# Side-chain chemistry of a minibinder against alpha-ribazole phosphatase

The binder covered a broad surface of alpha-ribazole phosphatase from Bacillota, made of loops and helices that mixed exposed aromatic rings with charged and polar groups, along with the enzyme's C-terminal stretch.

Target sequence: MIKLYLARHGETDGNAQQWYQGSTDMPLNRRGIEQANCLSEFLKDVPFAAVYSSTLSRAKKTAEIVAAPHGLPVETHKELMEINFGLWEGHTYKEITEQWPGEIEAFYDSNGTMPAHGGESFAQVKERAGKKTRELLAGHHDGDAVLIAAHGATIRCILFDLLGLDLTRIWCFQQYNTAFNIIEYYGEKNVMTLMNCTNHLEGMTGYQAQWEDMDSL

Starting binder, 88 residues in three helices: GHYDDLNAQFSEFLSKVEAKIQKLEDEDTDDEDDLKKKLKILNILEEEMYKQIDIFFQEGGISANIPRFMRVHKKLKEFKKEIEEKLA

Folding the sequences together gives this model.
Amino acid sequence: MIKLYLARHGETDGNAQQWYQGSTDMPLNRRGIEQANCLSEFLKDVPFAAVYSSTLSRAKKTAEIVAAPHGLPVETHKELMEINFGLWEGHTYKEITEQWPGEIEAFYDSNGTMPAHGGESFAQVKERAGKKTRELLAGHHDGDAVLIAAHGATIRCILFDLLGLDLTRIWCFQQYNTAFNIIEYYGEKNVMTLMNCTNHLEGMTGYQAQWEDMDSL
Amino acid sequence: GHYDDLNAQFSEFLSKVEAKIQKLEDEDTDDEDDLKKKLKILNILEEEMYKQIDIFFQEGGISANIPRFMRVHKKLKEFKKEIEEKLA
């Protein structure tokens, strides 16, 4: 059995009002670095045999921070990149609905089979990221612990591939920045033992959304 | 804390928008000034919805609240169109 740790990258700068990051390479912000440092401290005593990540800098940097106490290099793989949202990238929700009426609705209603405009479907991400994850794990021995740092859609798709879950359930799994998951990998009958863990972030302040007072309108 | 969490806050926001839309629908009127006031409120709600969806999507754009947002937004747009047709 191989113990797989799947972690989402730390927070990126949210002041850029570009809704769909996808394959766009945005760096960690200050809070994202703090989150990754907390994760690194929390996992410092895990005997990682290897650390892998997406090629995107936000995931690679998160992996590097976690790998540093272990003295391990980070090996990057493009198959672990976030879902490619195609021409939607760099646009807000409003802009997407105006330029491509009905498409974003159809994407979310498709149970993971419809691609974003000029991009990928969740099914395509599951195929590439699931296959790459299985290939990486096949190079390891029983008793190895392995870290993969990736993204919100990619981690969900890996989980669905490893656990044999239907993509209609993709909304059932939350993945916060630097949250991690633990999977016992046996090949076919894998077991999730921890999901969306954020215990390393205890004491950090959360984001507070603000909106118009509806009662005053 | 940190994980009380944009998804729960977004769900609360959507519930408040739905309630406001319902209240405006329940105020049955054909008065032109009342209809113009409703339209103004709906425009403010729609702009706030655009702002909140963009902030929320910093979470990677995957949540049960995304299909819910789209249904609420569609209902808001249909109601605006109905009011606009009455004012035309």
């Amino acid at each position: 059995m191989i113990k797989l740790y799947l972690a989402r990258h730390g927070e990126t700068d949210g002041n850029a009002q570009q809704w769909y990051q996808g394959s766009t390479d945005m760096p960690l912000n200050r809070r994202g670095i703090e989150q990754a440092n907390c994760l690194s401290e929390f996992l410092k005593d895990v005997p990682f045999a290897a650390v892998y990540s997406s090629t995107l800098s936000r995931a690679k940097k998160t992996a590097e921070i976690v790998a540093a106490p272990h003295g391990l290099p980070v090996e990057t793989h493009k198959e672990l990149m976030e879902i490619n949202f195609g021409l939607w990238e760099g646009h807000t929700y409003k802009e997407i609905t105006e330029q491509w009426p009905g498409e974003i609705e159809a994407f979310y209603d498709s149970n993971g089979t419809m691609p974003a405009h000029g991009g990928e479907s969740f099914a395509q991400v599951k195929e590439r990221a699931g296959k790459k994850t299985r290939e990486l794990l096949a190079g390891h021995h029983d008793g190895d612990a392995v870290l993969i740092a990736a993204h919100g859609a990619t981690i969900r798709c890996i989980l669905f591939d490893l656990l044999g879950l239907d993509l209609t359930r993709i909304w059932c799994f939350q993945q916060y920045n630097t949250a991690f998951n633990i999977i016992e990998y046996y090949g076919e009958k894998n077991v999730m033992t921890l999901m969306n863990c954020t215990n390393h972030l205890e004491g950090m302040t959360g984001y507070q959304a603000q909106w118009e007072d509806m009662d005053s309108l | 804390g940190h994980y009380d969490d944009l998804n729960a806050q977004f769900s609360e926001f959507l519930s408040k928008v739905e309630a406001k839309i319902q209240k405006l629908e329940d105020e049955d009127t054909d008065d032109e000034d009342d209809l113009k006031k409703k339209l103004k409120i709906l425009n403010i709600l729609e702009e706030e919805m655009y702002k909140q969806i963009d902030i929320f999507f910093q979470e990677g754009g995957i949540s049960a609240n995304i299909p819910r947002f789209m249904r609420v937004h569609k209902k808001l747009k249909e109601f605006k169109k109905e009011i606009e047709e009455k004012l035309a």

All structures and changes in binding described here were predicted by computation, and none was measured. Each design was built on, and compared with, the best one so far, called the parent sequence.

## M70E/H73N

In the binder's third helix, Met70 lay against target Tyr93, Ile104, Glu105 and Tyr108, while His73 grazed Tyr93. With M70E/H73N, computed binding went down sharply, and the starting sequence stayed. Glu70 hydrogen-bonded to target Tyr93 but sat close to Glu105, and Asn73 had no stable partner. A carboxylate probably suited this largely hydrophobic patch poorly, especially beside another acid.

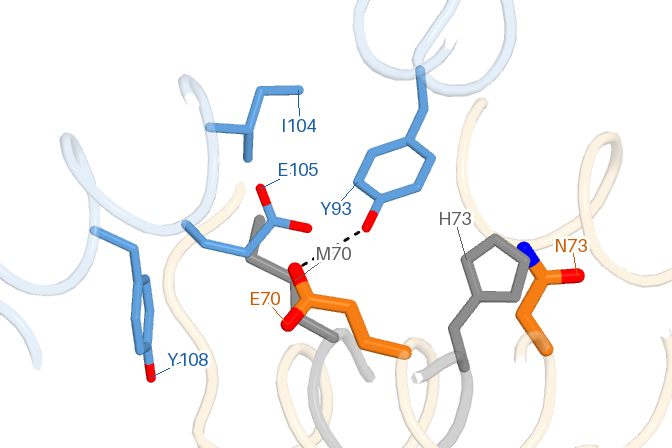
M70E/H73N near target Tyr93, Ile104, Glu105 and Tyr108, with old side chains gray, new ones orange and target residues blue. In every panel, a dashed line is a polar contact in that particular model; a bond that most other predictions lack is treated as absent in the text.

## F57Q/I62D

Phe57, in the binder's second helix, rested on target Trp19 and Tyr20, and Ile62, in the following loop, touched target Phe122, Ala153, Arg156 and Trp171. F57Q/I62D was predicted to be beneficial and became the parent sequence. Gln57 kept the Tyr20 contact, while Asp62 formed a salt bridge with target Arg156 and a hydrogen bond to the Gln175 backbone. Pairing the arginine's charge plausibly outweighed the lost hydrophobic contact, though neither substitution was tested alone.

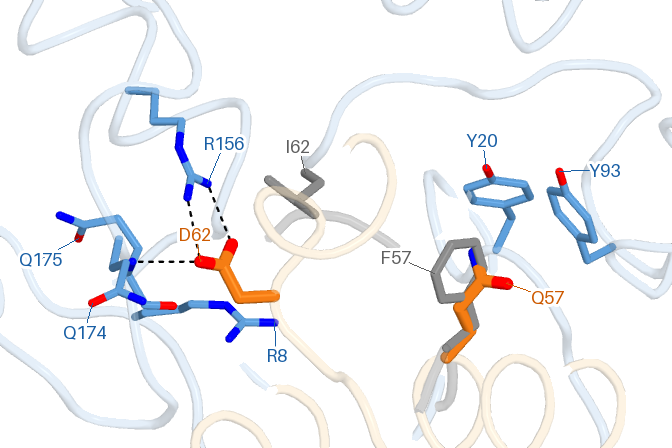
F57Q/I62D near target Arg8, Tyr20, Arg156 and Gln175, with the old binder laid onto the new pose.

## H2Y/Q9F/F56Y

Binder His2 only brushed target Glu202, Gln9 in the first helix hydrogen-bonded to the backbone of target Tyr207 and Ala209, and Phe56 made no lasting contact. Predicted affinity increased with H2Y/Q9F/F56Y, and all three were carried forward.

In a shifted pose, Tyr2 hydrogen-bonded to target Glu11, Arg31 and Gln35 and lay against Leu201, Met204, Thr205 and Gly206. Binder Phe9 settled among target Ala209, Gln210, Trp211 and Met214, while Tyr56 remained unengaged. The rings at positions 2 and 9 were the likely contributors, since both could bury nonpolar surface and tyrosine could also satisfy polar neighbours.

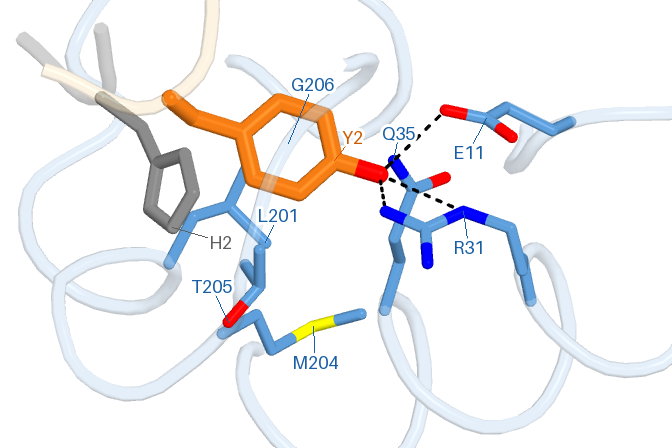
H2Y among target Glu11, Arg31, Gln35, Leu201 and Met204.

## D5E/F9Q/E59L

Binder Asp5 hydrogen-bonded to target Trp211 and the Ala209 backbone, Phe9 covered the same stretch, and Glu59 leaned on target Tyr207 near the like-charged Glu11. D5E/F9Q/E59L was inferior by the score and was dropped. Glu5 touched target Gln208, Leu59 stayed on Tyr207, and Gln9 bonded to the Ala209 backbone and touched Trp211 but no longer Met214. Losing the phenyl ring may have cost more than relieving the charge repulsion gained.

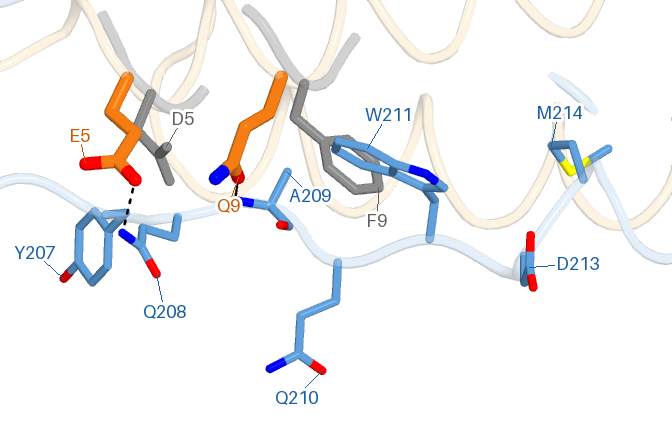
D5E/F9Q beside target Gln208, Ala209, Trp211 and Met214.

## K16Y/M70W/K77Y

Binder Lys16 lay on target Met214 and Leu217, Met70 occupied the patch of target Tyr93, Ile104 and Tyr108, and Lys77 paired with target Glu105. K16Y/M70W/K77Y was predicted to be strongly deleterious and was discarded. The binder could not be placed reliably, so no contacts explained the result. An oversized tryptophan and a lost salt bridge were both possibilities.

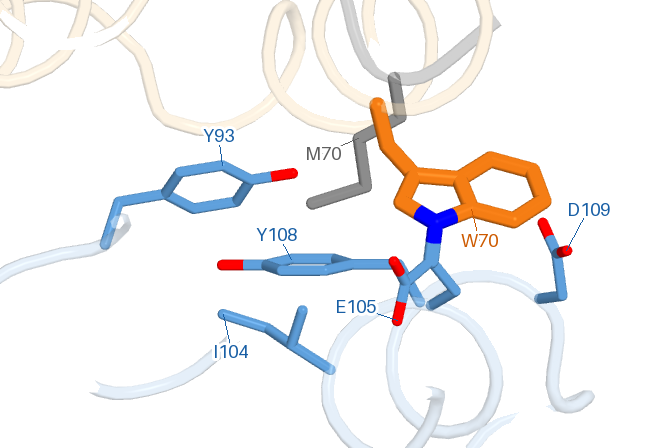
M70W with target Tyr93, Ile104, Glu105 and Tyr108.

## Y2F/D5P/E12Q/D62E

Binder Tyr2 bonded to target Glu11, Arg31 and Gln35, and Asp5 and Glu12 both met target Trp211. Asp62, in this parent sequence, only skimmed target Gln174 and Tyr176. The Y2F/D5P/E12Q/D62E design was predicted to bind much more weakly and was not kept. Phe2 retained the packing without the hydrogen bonds, and Pro5 and Gln12 hardly reached the target. Glu62 paired with target Arg8 and Arg156 but approached the acidic Glu82. Lost N-terminal hydrogen bonds and this repulsion may both have mattered.

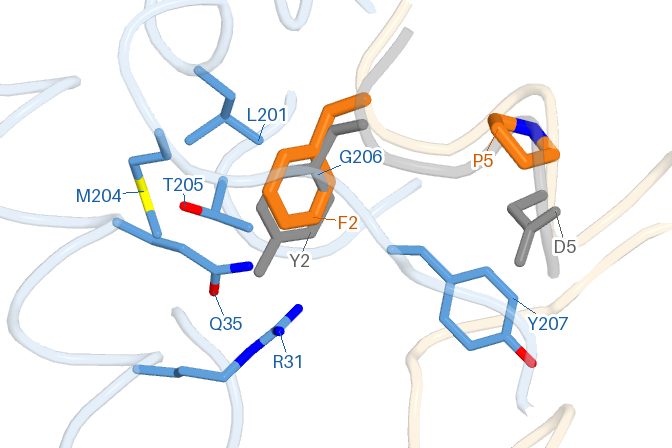
Y2F/D5P near target Arg31, Gln35, Leu201 and Tyr207.

## D5E/S63Q/A64S/M70L

Binder Asp5 bonded to target Ala209 and Trp211. In the third helix, Ser63 bonded to target Arg156, Ala64 grazed target Trp171, and Met70 sat on its hydrophobic patch. Computed binding went up with D5E/S63Q/A64S/M70L, which became the parent sequence.

Glu5 preserved the hydrogen bonds and lay along target Gln208 and Ala209, Gln63 rested on target Trp171, and Ser64 made only glancing contacts. Leu70 met the same residues as methionine, perhaps with less flexibility to lose on binding. No single substitution could be credited.

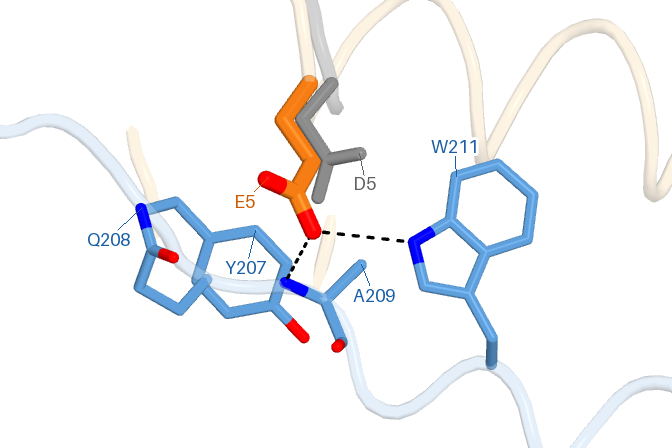
D5E beside target Tyr207, Gln208, Ala209 and Trp211.

## Y3N/N7D/E32P

Binder Tyr3 hydrogen-bonded to target Glu11 and Gln35 and leaned on Tyr176, which also bonded to binder Asn7. Binder Glu32 had no regular partner. Predicted affinity decreased with Y3N/N7D/E32P, so the parent sequence stood. Asn3 and Asp7 still met Tyr176, and Pro32 stayed unengaged. However, Tyr3's hydrogen bonds were gone, as were those from binder Tyr2 to target Glu11 and Arg31, suggesting that one tyrosine helped position the other.

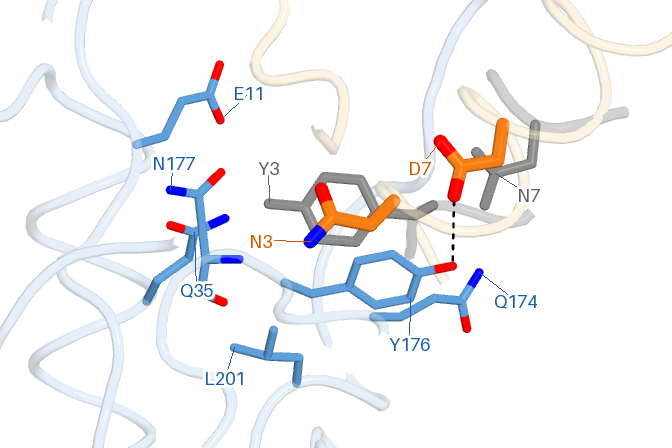
Y3N/N7D near target Glu11, Gln35 and Tyr176.

## F9L/E12K/D54S

Binder Phe9 and Glu12 both contacted target Trp211 and Met214, while Asp54 lightly touched target Thr92 and Tyr93. F9L/E12K/D54S was predicted to be deleterious and was set aside. Leu9 reached target Tyr207, Ala209 and Trp211 but not Met214, Lys12 found no partner, and Ser54 brushed target Ala16. Thinner coverage of the target's C-terminal helix was a likely cause.

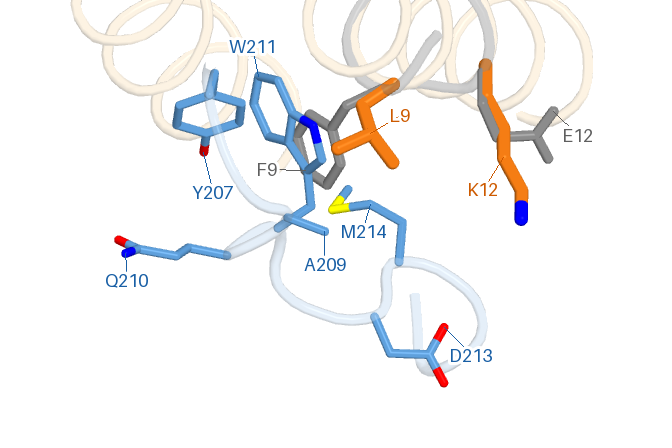
F9L/E12K beside target Ala209, Trp211 and Met214.

## G1N/E48Q/F69I

Binder Gly1 had no settled contact, Glu48 skimmed target Asp213 and Leu217, and Phe69 lay on target Tyr93. With G1N/E48Q/F69I, computed binding went down, and none was retained. Asn1 and Gln48 hydrogen-bonded to target Thr198 and Glu212 respectively, and Ile69 stayed on Tyr93. Binder Tyr2 lost its bonds to target Glu11 and Arg31, which the new ones apparently did not repay.

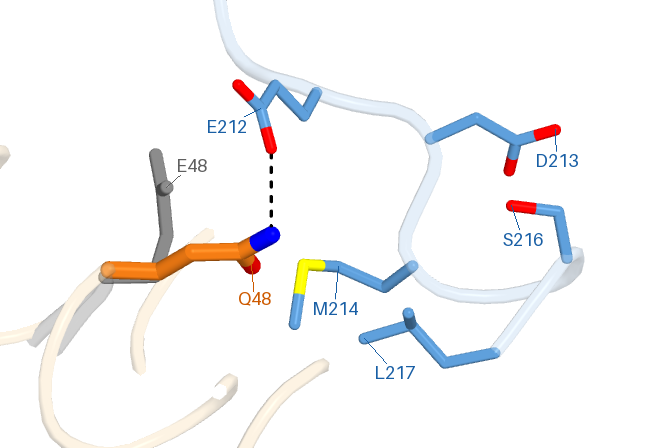
E48Q near target Glu212, Asp213 and Leu217.

## Y3S/L6M/D62W

Binder Tyr3 bonded to target Glu11 and Gln35, Leu6 touched target Tyr207, and Asp62 now formed salt bridges with target Arg8 and Arg156. Y3S/L6M/D62W was far inferior by the score and was rejected. The pose shifted, with Ser3 on target Tyr176, Met6 on Tyr207, and Trp62 among target Tyr20, Phe85, Tyr108, Phe122 and Trp171. Even this much aromatic contact seemed unable to replace the salt bridges and tyrosine hydrogen bonds.

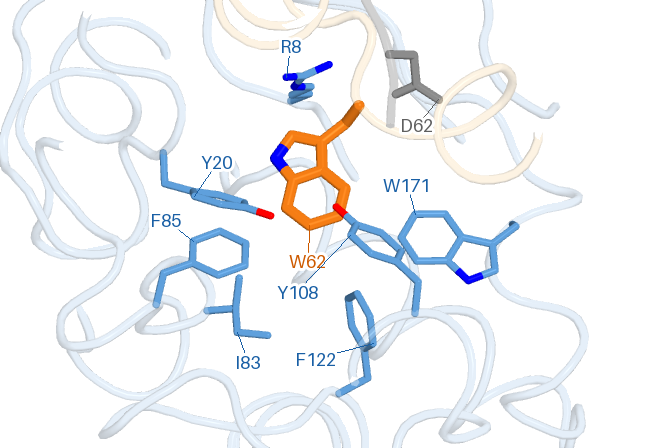
D62W among target Arg8, Tyr20, Phe85, Phe122 and Trp171.

## E5D/E48Q/L70F

Binder Glu5 bonded to target Ala209 and Trp211, Glu48 was marginal to the interface, and Leu70 met target Tyr93, Ile104 and Tyr108. The E5D/E48Q/L70F design was predicted to bind more weakly, leaving the parent sequence in place. Asp5 merely grazed target Tyr207, Gln48 was unengaged, and Phe70 added target Glu105 to leucine's contacts. Aspartate had made the position 5 bonds earlier, so it may simply have held them less reliably. Binder Tyr2 also lost hydrogen bonds.

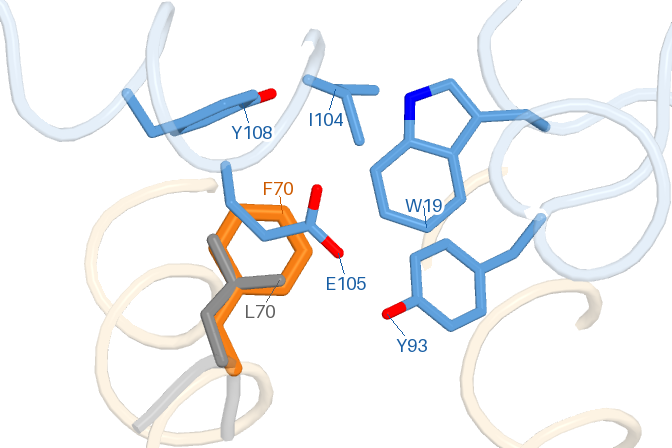
L70F with target Tyr93, Ile104, Glu105 and Tyr108.

## Y3N/Q58A/E59N

Binder Tyr3 held target Glu11 and Gln35. At the end of the second helix, Gln58 brushed target Gly14 and Asn15, and Glu59 paired with target Arg31. Y3N/Q58A/E59N was predicted to be neutral and was not adopted. Asn59 lost the salt bridge, but Asn3 bonded to the backbone of target Asn177, and Ala58 nestled against target Gly14 through Ala16 with a backbone hydrogen bond. Alanine's close approach may have offset the losses.

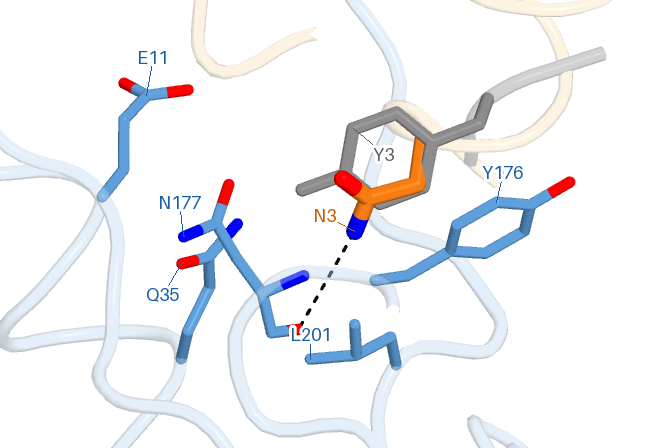
Y3N near target Glu11, Gln35, Tyr176 and Asn177.

## Y2F/Y3L/E59Y/D62H

Binder Tyr2 and Tyr3 both bonded to target Glu11, Glu59 paired with target Arg31, and Asp62 with target Arg8 and Arg156. Predicted affinity decreased steeply with Y2F/Y3L/E59Y/D62H, which was dropped. In an altered pose, Phe2, Leu3 and His62 touched target Tyr207, Tyr176 and Gln174 respectively, and Tyr59 had no stable contact. Removing both hydroxyls and both acids probably dismantled the polar anchoring.

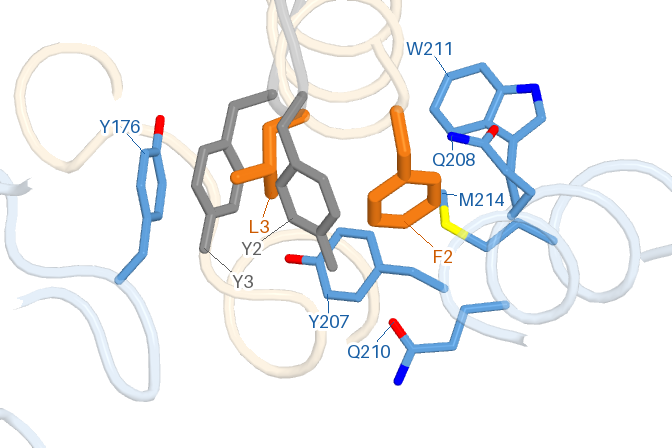
Y2F/Y3L near target Tyr176, Tyr207 and Trp211, with the old binder laid onto the new pose.

## E12Q/I53N/Q63I/F69L

Binder Glu12 lay on target Trp211 and Met214, Ile53 on target Trp19 and Tyr93, Gln63 on target Trp171, and Phe69 on Tyr93. Computed binding was essentially unchanged by E12Q/I53N/Q63I/F69L, and the parent sequence remained. Gln12 kept Trp211, Asn53 and Leu69 kept Tyr93, and Ile63 added target Tyr20 and Arg156. These positions looked tolerant, although gains and losses could have cancelled.

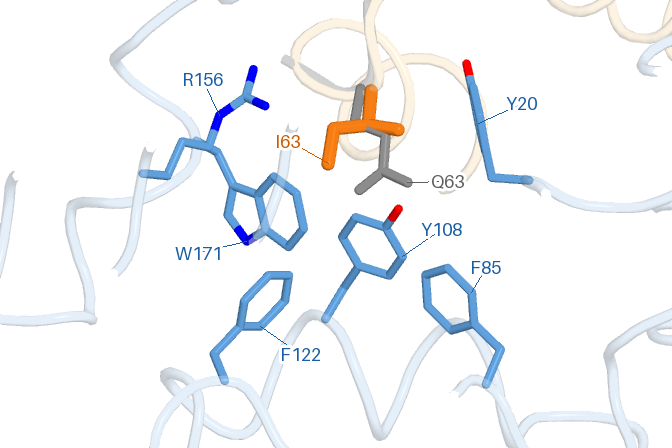
Q63I among target Tyr20, Arg156 and Trp171.

## Y3N/P67H

Binder Tyr3 bonded to target Glu11 and Gln35, while Pro67, in the third helix, sat against target Tyr108 and Trp171. Y3N/P67H was predicted to be highly deleterious and was discarded. His67 kept both neighbours and even hydrogen-bonded to Trp171, but Asn3 retained only target Tyr176, and binder Tyr2 lost target Arg31, Leu201 and Met204. The contacts did not explain why the drop was so large.

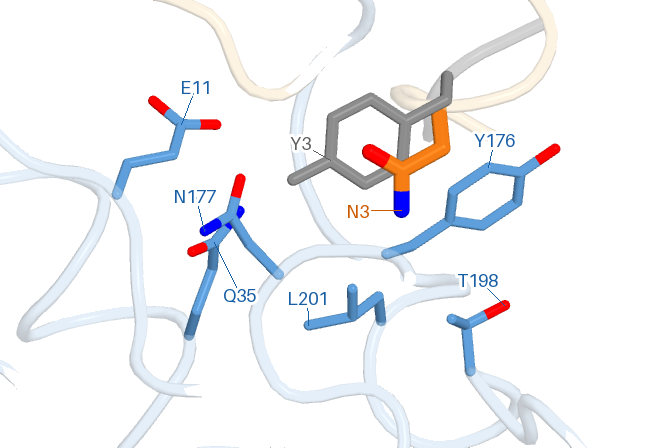
Y3N beside target Glu11, Gln35, Tyr176 and Leu201.

## G1N/Y3N

Binder Gly1 was unengaged, and Tyr3 linked target Glu11, Gln35 and Tyr176. G1N/Y3N was inferior by the score and was not kept. Asn1 bonded to target Thr198 and Asn3 to the backbone of target Asn177, while binder Tyr2 traded target Glu11 and Leu201 for other contacts, including Tyr207. Again, shrinking position 3 appeared to unseat its neighbour.

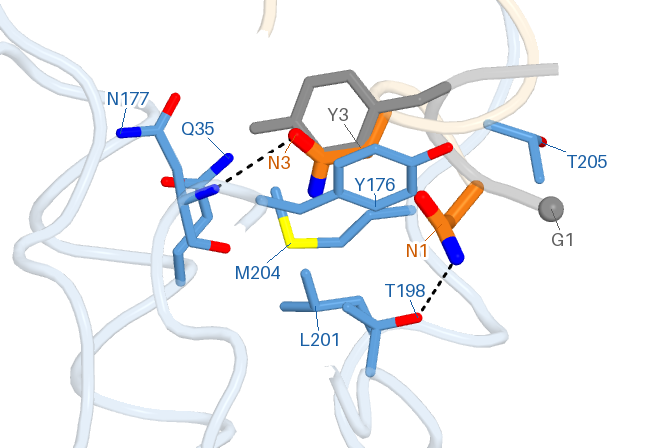
G1N/Y3N near target Tyr176, Asn177, Thr198 and Leu201.

## H2Y/D5E/Q9F/F56Y/F57Q/I62D/S63Q/A64S/M70L

The best design combined F57Q/I62D, H2Y/Q9F/F56Y and D5E/S63Q/A64S/M70L. It was predicted to bind far more tightly than the start, with a confidently modelled interface.

Final sequence: GYYDELNAFFSEFLSKVEAKIQKLEDEDTDDEDDLKKKLKILNILEEEMYKQIDIYQQEGGDQSNIPRFLRVHKKLKEFKKEIEEKLA

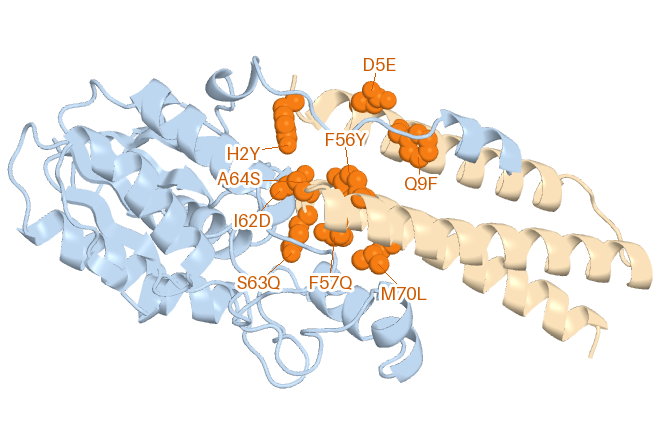
The final complex, with the target pale blue, the binder pale orange and side chains that differ from the start as orange spheres.

Because substitutions always came in groups, the preferences at each position were inferences. The predictions favored tyrosines at binder positions 2 and 3, combining ring packing with hydrogen bonds to target Glu11, Arg31 and Gln35, and a short acid, aspartate, at 62 facing target Arg8 and Arg156. They also favored glutamate at 5 and phenylalanine at 9 along the target's Ala209 to Met214 stretch, and a medium aliphatic side chain at 70 against target Tyr93, Ile104 and Tyr108.

Designs were generally predicted to fare worse when they removed those tyrosine hydroxyls, gave up the ring at 9, replaced Asp62, or put an acid or an aromatic ring at 70. Extra hydrogen bonds at the edge of the interface did not raise computed binding when these central contacts were disturbed.